The target is phosphocarrier protein HPr from Nonomuraea cavernae.

Target sequence: MWGMSCSDGIKSGFRHGSGWSGPAHEEDRMPERKVTVVAEVGLHARPAATFVRAATKAPMDVTVAKVPGGDPINAKSILQILALDVRQDETIVIKAEGKGADEVLDELAKIAGSP

Starting nanobody, numbered sequentially along the chain: QVQLQESGGGLVQAGGSLRLSCAASGRTDGVYVMAWFRQTPGKEREFVAAIDLDSGETLYADSVKGRLTISRGNAKNTVSLQMNVLKPDDTAVYYCAAVRRTPDEENIYWGQGTQVTVSS

In silico complex, binder last:
Amino acid sequence: MWGMSCSDGIKSGFRHGSGWSGPAHEEDRMPERKVTVVAEVGLHARPAATFVRAATKAPMDVTVAKVPGGDPINAKSILQILALDVRQDETIVIKAEGKGADEVLDELAKIAGSP
Amino acid sequence: QVQLQESGGGLVQAGGSLRLSCAASGRTDGVYVMAWFRQTPGKEREFVAAIDLDSGETLYADSVKGRLTISRGNAKNTVSLQMNVLKPDDTAVYYCAAVRRTPDEENIYWGQGTQVTVSS
């Protein structure tokens, strides 16, 4: 097979390195948590600082995006969290992958969703 | 605690320029990011610009890109916001923020704000 690989290999193998196996059960998808920010200050004041501190302790990369359609940003960067400008009642999705990701996501979702 | 003092606000005609400044004082060890937000009456505070004081990396709201520039000031833990080609929509109270990280916690501190008024 390889009709498609002639240029530089299979380009359809997105998530290369880990994601080329076929469609699979939920455990093959990147773990994520959606959370609606309910604090009046949004994710700007102390909640933002607490969130970034927790994300920085995580051993894997963590991203945040506004839902719907937002571009993901680095959850470990207070600069990017502030620039994301998450306000009260907006929903974000937090993503991480690898060993321990579910625990990291649970903690971050709790912080972001706290009043 | 960190105290922030903004300065440089005022009244300017549309198309004009202003330069805002902010200095952090008090317990400033660990301050590593500073930012500007703004608020118009009846609306929520919105992000304008931020800078990492160590690396110089900057980020801007889309509404101000190309017109407003955040930079580090001459003194430690100071920043400025150069505001060019000002529009009536830029009228707001501008707030400085500083992020301080210590081994025990991370906190964001806010200034009292400085009024910028852009007349048409």

Every structure and binding outcome here is a computed prediction, with no measurement behind it.

## Variant 1: D104E

Asp104, in the binder's CDR3, only grazes the target's Arg53. Lengthening it to glutamate is predicted to leave binding about the same. Glu104 keeps the negative charge but makes just as little contact with the arginine, so the extra reach seems to go unused. The starting design stays in place.

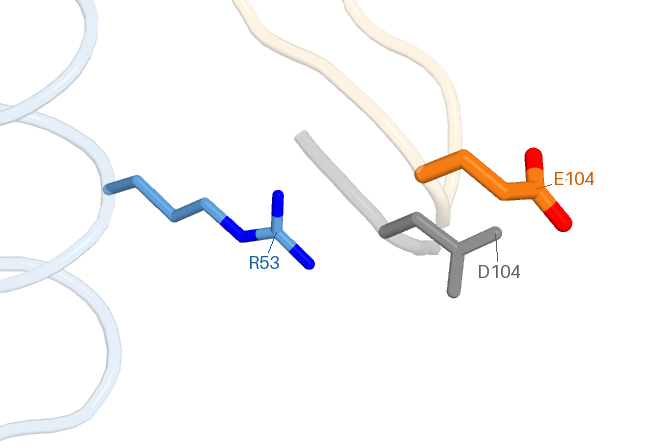
D104E beside the target's Arg53, with the old side chain in gray, the new one in orange and target residues in blue. Each close-up shows one of several predicted models, with close polar atoms joined by dashes; the text follows the consensus of the predictions, so the two can differ.

## Variant 2: T58A

Thr58, in CDR2, has no consistent contact with the target. With alanine here, the nanobody is predicted to bind better, and it becomes the best design so far. Ala58 makes no lasting contact either, so the contacts do not explain the gain. An indirect effect is possible, since its neighbors Glu57 and Leu59 both rest on the target's Leu79.

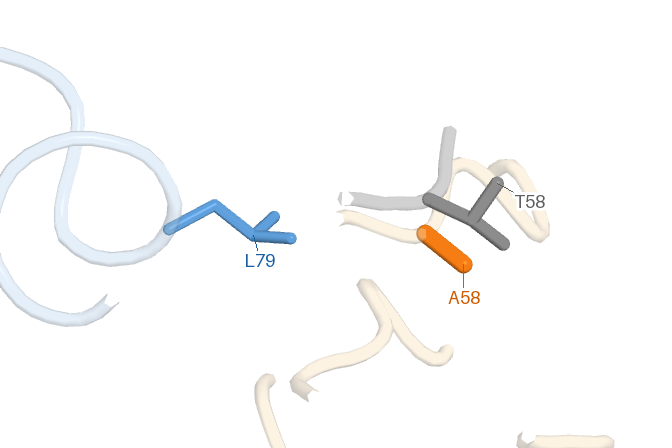
T58A, shown with the target's Leu79.

## Variant 3: E106K

Glu106, in CDR3, lies against the target's Ala49, and lysine reverses its charge. The variant ranks worse and is dropped. It has no reliably modelled binding position, but charge offers a likely reason: the target's Arg46 and Arg53 flank this patch and would tend to repel a lysine.

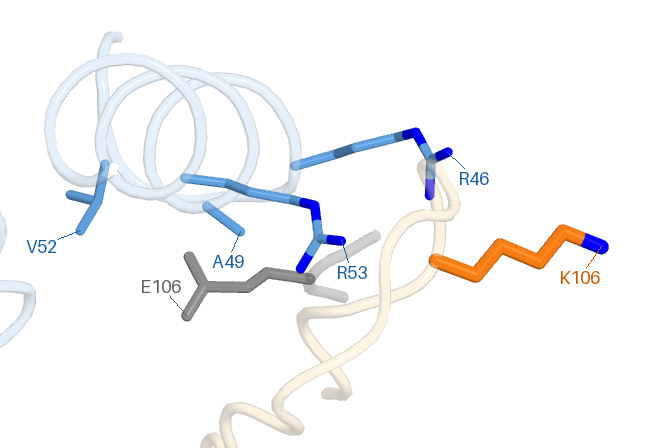
E106K overlaid on the earlier design's pose, with the target's Arg46, Ala49, Val52 and Arg53.

## Variant 4: Y32N/D52Q

Tyr32, in CDR1, leans on the target's Ile78, while Asp52, in CDR2, brushes Leu79. Replacing both with amides is predicted to impair binding, so neither is kept.

The nanobody docks differently. Asn32 touches the target's Ala83 and hydrogen-bonds to its backbone, and Gln52 bonds to the backbone of Leu82. These bonds may be poor compensation for the original hydrophobic fit, though the two substitutions cannot be judged separately.

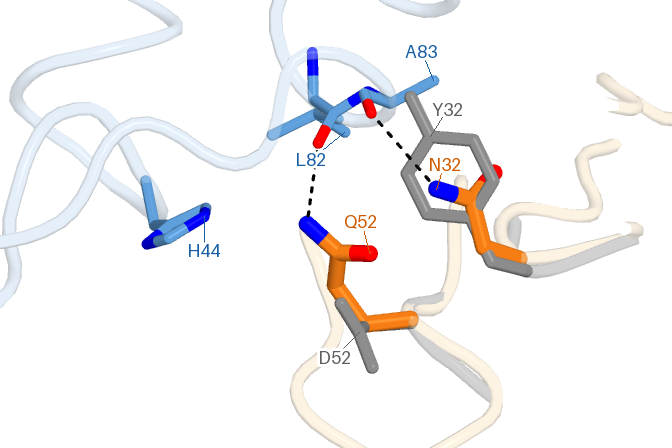
Y32N/D52Q with the old binder overlaid on the new pose, near the target's His44, Leu82 and Ala83.

## Variant 5: I108R

Ile108, in CDR3, sits against the target's Ala45. When arginine takes its place, the modelled interaction gets weaker, and the variant is set aside.

Arg108 lies against the target's His44, hydrogen-bonds to it and forms a salt bridge with Asp85. The binder's Phe37 and Arg45 also reach Asp85, although Arg45 ends up near the like-charged Arg87. Meanwhile, the binder's Val33 loses Ile78, and its Phe47 loses both Leu82 and a backbone hydrogen bond to Asp85. The new polar contacts apparently cost more in nonpolar packing than they return.

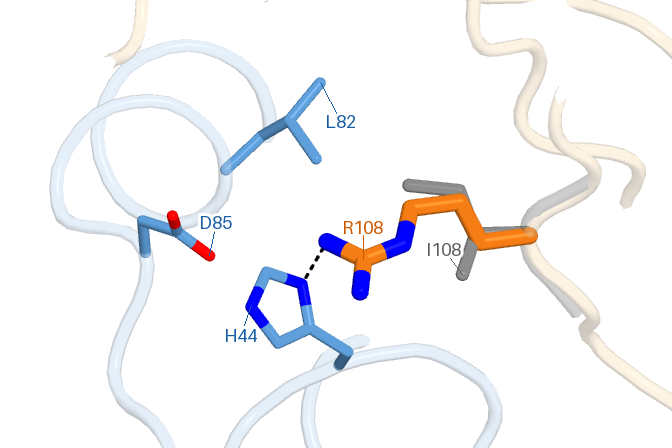
I108R with the old binder overlaid on the new pose, near the target's His44, Leu82 and Asp85.

## Variant 6: V33F

Val33, in CDR1, touches the target's Ile78 and Leu79. The phenylalanine variant is predicted to bind much worse and is discarded. No dependable pose emerges. Phenylalanine is hydrophobic like valine, but its ring probably needs more room than this spot offers.

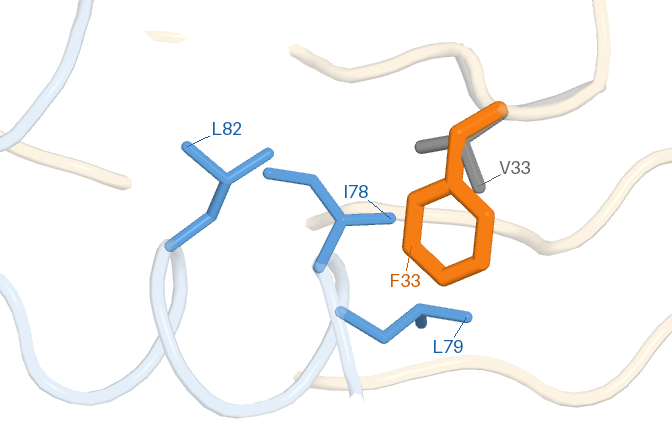
V33F overlaid on the earlier design's pose, with the target's Ile78, Leu79 and Leu82.

## Variant 7: A50K

Ala50, in CDR2, makes slight contact with the target's Leu79. Lysine here is predicted to be very harmful, so alanine stays. The placement of the complex becomes uncertain. A long, charged side chain is plausibly hard to fit against the target's leucines, where it would also be cut off from water.

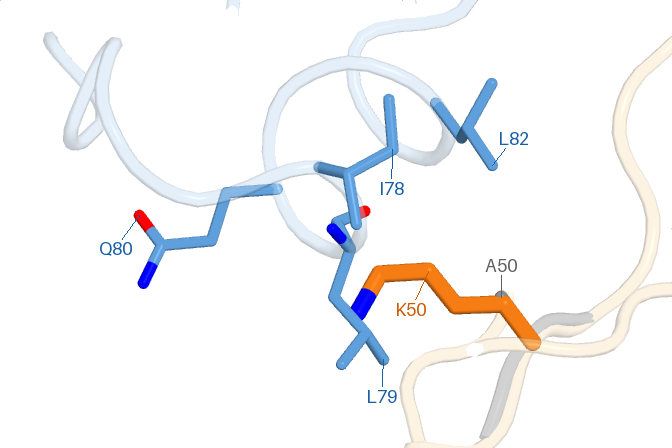
A50K overlaid on the earlier design's pose, with the target's Ile78, Leu79, Gln80 and Leu82.

## Variant 8: D52R/A58Y

The binder's Asp52 skims the target's Leu79, and its Ala58 has no regular partner. Together, arginine and tyrosine rank far worse and are not retained. With no trustworthy pose, the cause is open: the charge reversal or the added bulk at either position might disturb how CDR2 meets Leu79.

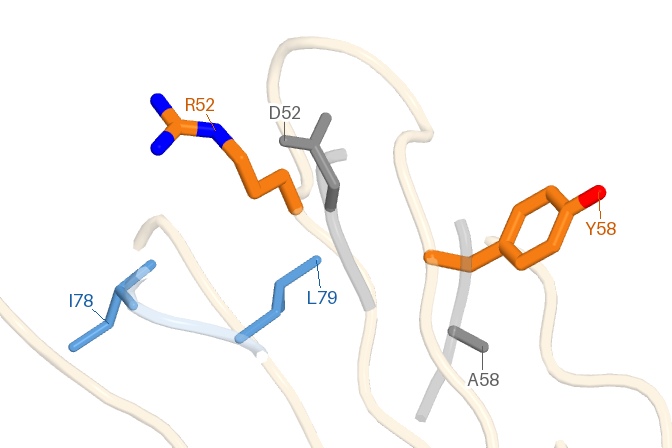
D52R/A58Y, shown with the target's Ile78 and Leu79.

## Variant 9: Y32V

Here Tyr32, which rests on the target's Ile78, is replaced on its own. Valine is predicted to impair binding severely, and the tyrosine is kept. The variant finds no well-defined position on the target. Since valine is nonpolar, hydrophobicity alone seems insufficient, and the reach and broad face of the ring probably matter.

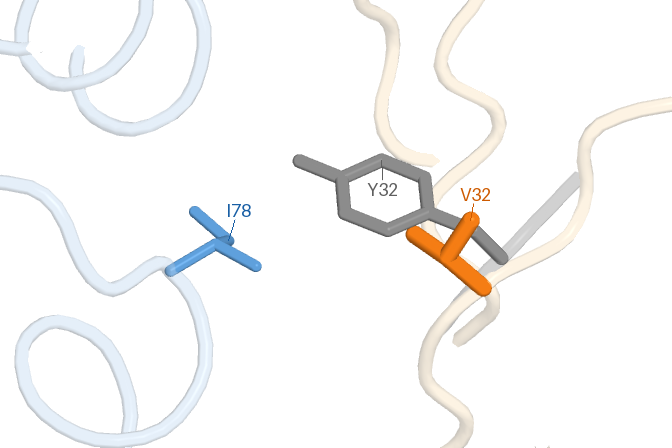
Y32V beside the target's Ile78.

## Variant 10: Y32S/T102Y

This variant replaces Tyr32, a partner of the target's Ile78, along with CDR3's Thr102, whose backbone hydrogen-bonds to Arg53. It is predicted to bind worse and goes no further. Its pose is unresolved. Losing the ring at position 32 would fit the earlier results there, but Tyr102 may also contribute.

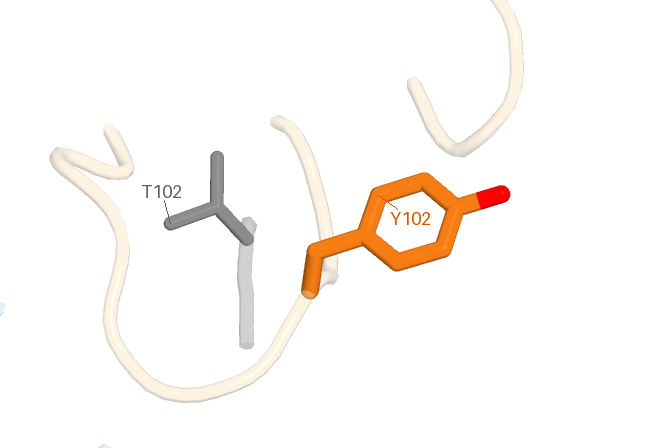
The T102Y substitution, with no target residue close enough to be drawn.

## Variant 11: L59F

Leu59, in CDR2, covers the target's Leu79, Gln80 and Ala83. Phenylalanine is predicted to be harmless but no improvement, so leucine remains. The ring touches the same residues, which suggests that this site has room for either large nonpolar side chain.

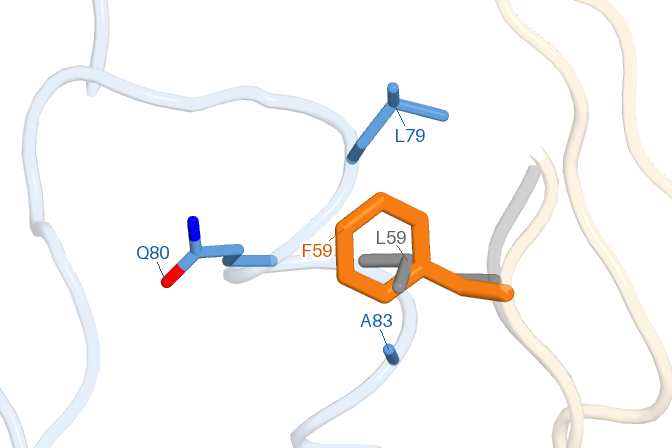
L59F with the target's Leu79, Gln80 and Ala83.

## Variant 12: V33L

Val33, lying against the target's Ile78 and Leu79, now grows by a single carbon. The modelled interaction gets much weaker, and the variant is rejected. As with phenylalanine, no convincing pose is found. Both results suggest a tight space that suits valine's short, branched shape.

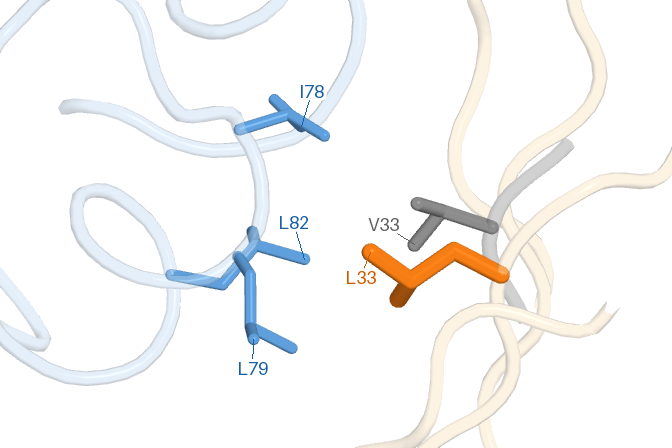
V33L with the target's Ile78, Leu79 and Leu82.

## Variant 13: D104E

Asp104 still only grazes the target's Arg53, and glutamate is tried again, now alongside T58A. This time it is predicted to be helpful, making T58A/D104E the best design so far.

The backbone of Glu104 hydrogen-bonds to Arg53, while the binder's Val33 loses contact with Leu79. Because the new bond involves the main chain, a small adjustment of the loop is a likelier reason than charge pairing. The same substitution was neutral before, so its benefit may depend on context.

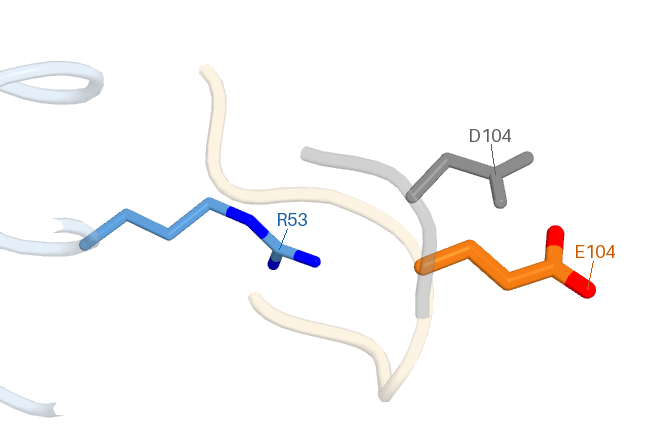
D104E in the design carrying T58A, beside the target's Arg53.

## Variant 14: E106I/I108W

In CDR3, Glu106 touches the target's Ala49, and Ile108 touches Ala45 and Ala49. With isoleucine and tryptophan in their places, the nanobody is predicted to bind far better. Both join T58A/D104E in the best design so far.

Ile106 spreads across the target's Ala49, Val52 and Arg53, and Trp108 spans Ala45 and Leu82. Elsewhere, the binder's Phe37 loses Leu82, its Glu44 loses Arg87, and its Phe47 loses the backbone bond to Asp85. Broader nonpolar coverage of the target's helices probably outweighs these losses, although neither substitution can be credited alone.

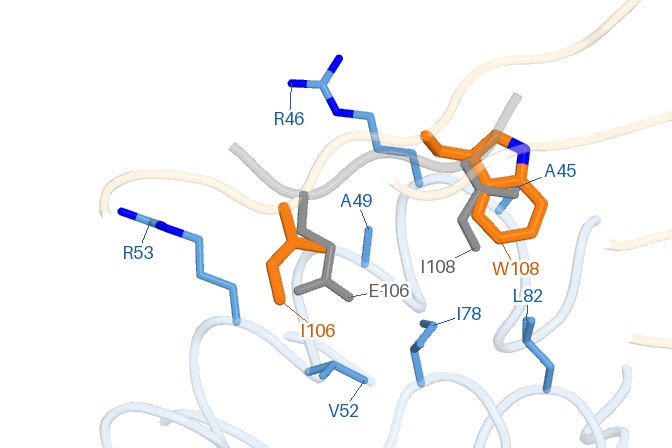
E106I/I108W with the target's Ala45, Arg46, Ala49, Val52, Arg53, Ile78 and Leu82.

## Variant 15: E104Y

In the best design so far, Glu104 has only a glancing contact with the target's Arg53. The tyrosine variant ranks about the same, and glutamate is retained. Tyr104 hydrogen-bonds to Arg53 through its backbone, which requires no particular side chain. A negative charge therefore seems dispensable here.

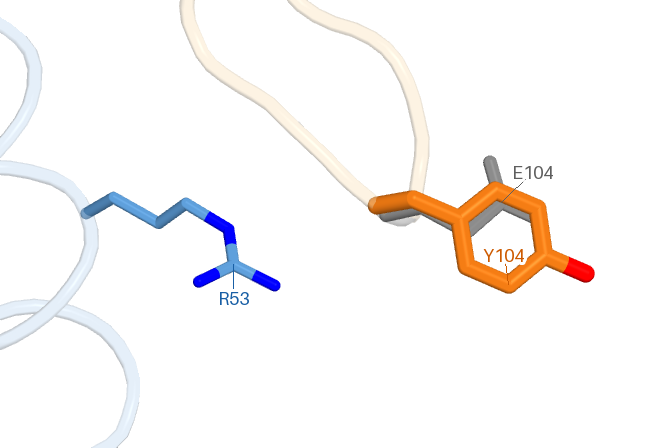
E104Y beside the target's Arg53.

## Variant 16: V33G/I106Q

The binder's Val33 contacts the target's Ile78, and its Ile106 covers Ala49, Val52 and Arg53. Glycine and glutamine together are predicted to impair binding greatly, and neither is carried forward.

The pose shifts, leaving Gly33 just brushing Leu79 and Gln106 against Ile78. The binder's Phe37 comes away from His44, and its Glu57 and Leu59 come away from Leu79. Removing two nonpolar supports likely unseats the nanobody, though their separate shares are unknown.

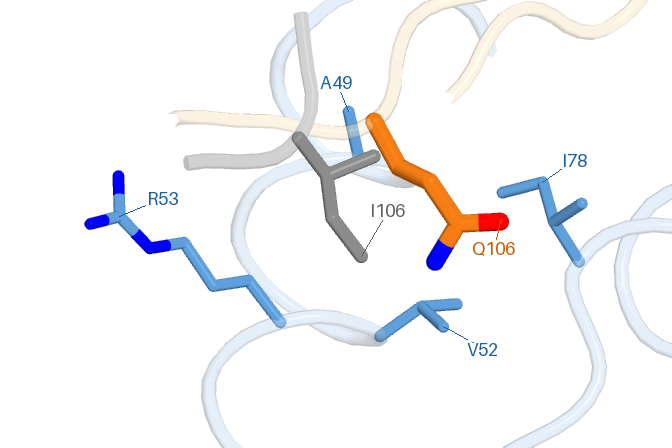
The I106Q substitution, with the target's Ala49, Val52, Arg53 and Ile78.

## Variant 17: E57M/E104Y

The binder's Glu57 lies against the target's Leu79, and its Glu104 skims Arg53. This pair of substitutions ranks far worse and is dropped. Met57 still meets Leu79, and Tyr104 only skims Arg53, so the contacts do not account for the loss. Since E104Y alone was neutral, suspicion falls on E57M or on the combination.

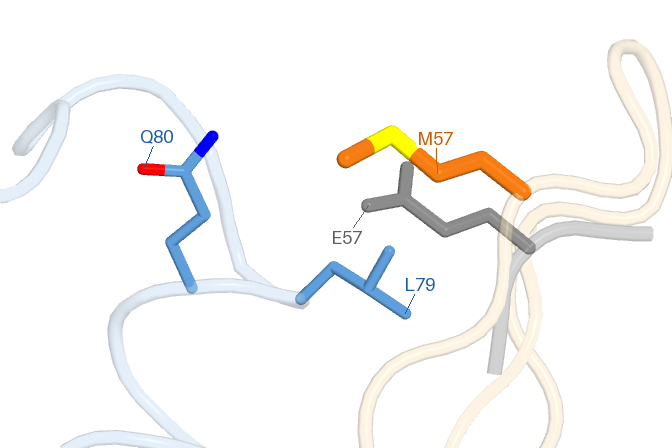
The E57M substitution, with the target's Leu79 and Gln80.

## Variant 18: A50L/W108E

The binder's Ala50 lightly touches the target's Leu79 and Leu82, while its Trp108 rests on Ala45 and Leu82. With leucine and glutamate, the modelled interaction gets far weaker, and the variant is abandoned. No reliable pose is obtained. Leu50 may crowd the interface, and Glu108 puts a charge where a ring covered nonpolar surface, so either could be responsible.

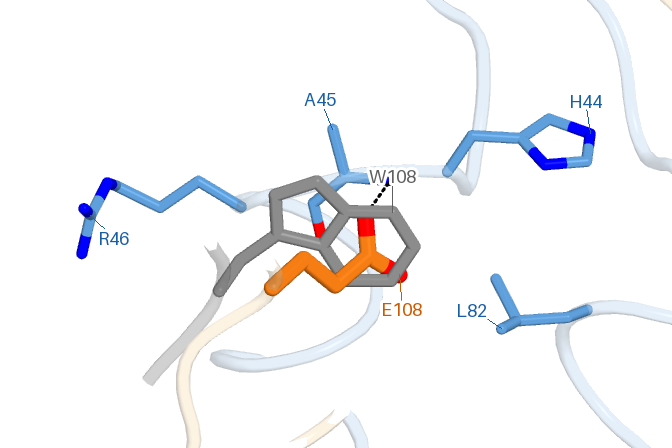
The W108E substitution, with the target's His44, Ala45, Arg46 and Leu82.

## Variant 19: V99L

Val99, in CDR3, presses against the target's Ile78. Leucine is predicted to be very harmful, so valine stays. The variant cannot be placed with confidence. As at position 33, a slightly longer side chain probably disrupts a close fit around Ile78.

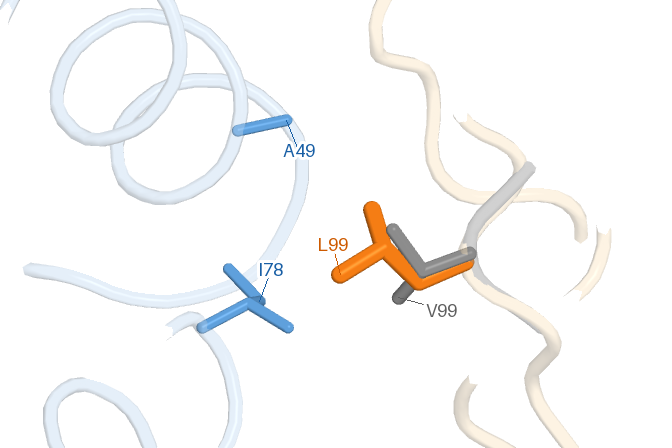
V99L overlaid on the earlier design's pose, with the target's Ala49 and Ile78.

## The resulting design

The best design overall carries T58A/D104E/E106I/I108W. It is predicted to bind far better than the starting nanobody, and its interface is modelled with confidence.

Final sequence: QVQLQESGGGLVQAGGSLRLSCAASGRTDGVYVMAWFRQTPGKEREFVAAIDLDSGEALYADSVKGRLTISRGNAKNTVSLQMNVLKPDDTAVYYCAAVRRTPEEINWYWGQGTQVTVSS

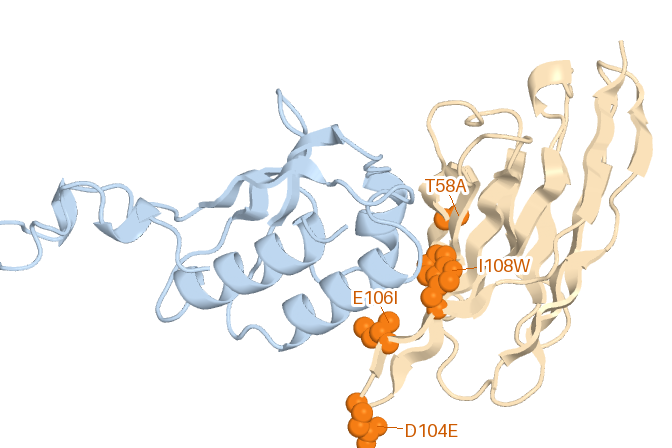
The whole final complex, with the target in pale blue, the binder in pale orange and the side chains that differ from the start as orange spheres.

## What this target wants from a binder

The predictions favor closely fitted nonpolar coverage of two helical patches. On the patch running from the target's Ile78 to Ala83, the binder's Tyr32, Val33 and Val99 surround Ile78, and they favor an aromatic ring at 32 and short, branched side chains at 33 and 99. Position 50 appears best left small. The binder's Phe47 covers Leu82 and Ala83, position 59 accepts leucine or phenylalanine, and Glu57 is worth keeping against Leu79.

On the patch around the target's Ala49, Val52 and Arg53, the predictions favor the binder's Ile106 paired with Trp108, whose ring links Ala45 to Leu82. Alanine at 58 and glutamate at 104 are also favored, for less clear reasons, and tyrosine serves about equally at 104. The framework completes the modelled interface, with Phe37 on the target's His44, Trp110 on Ala45 and Glu46 in a salt bridge with Arg87.

The predictions argue against enlarging either valine, removing the ring at 32, or placing a positive charge at 50, 106 or 108. New hydrogen bonds and salt bridges are not expected to help when they come at the expense of the hydrophobic fit.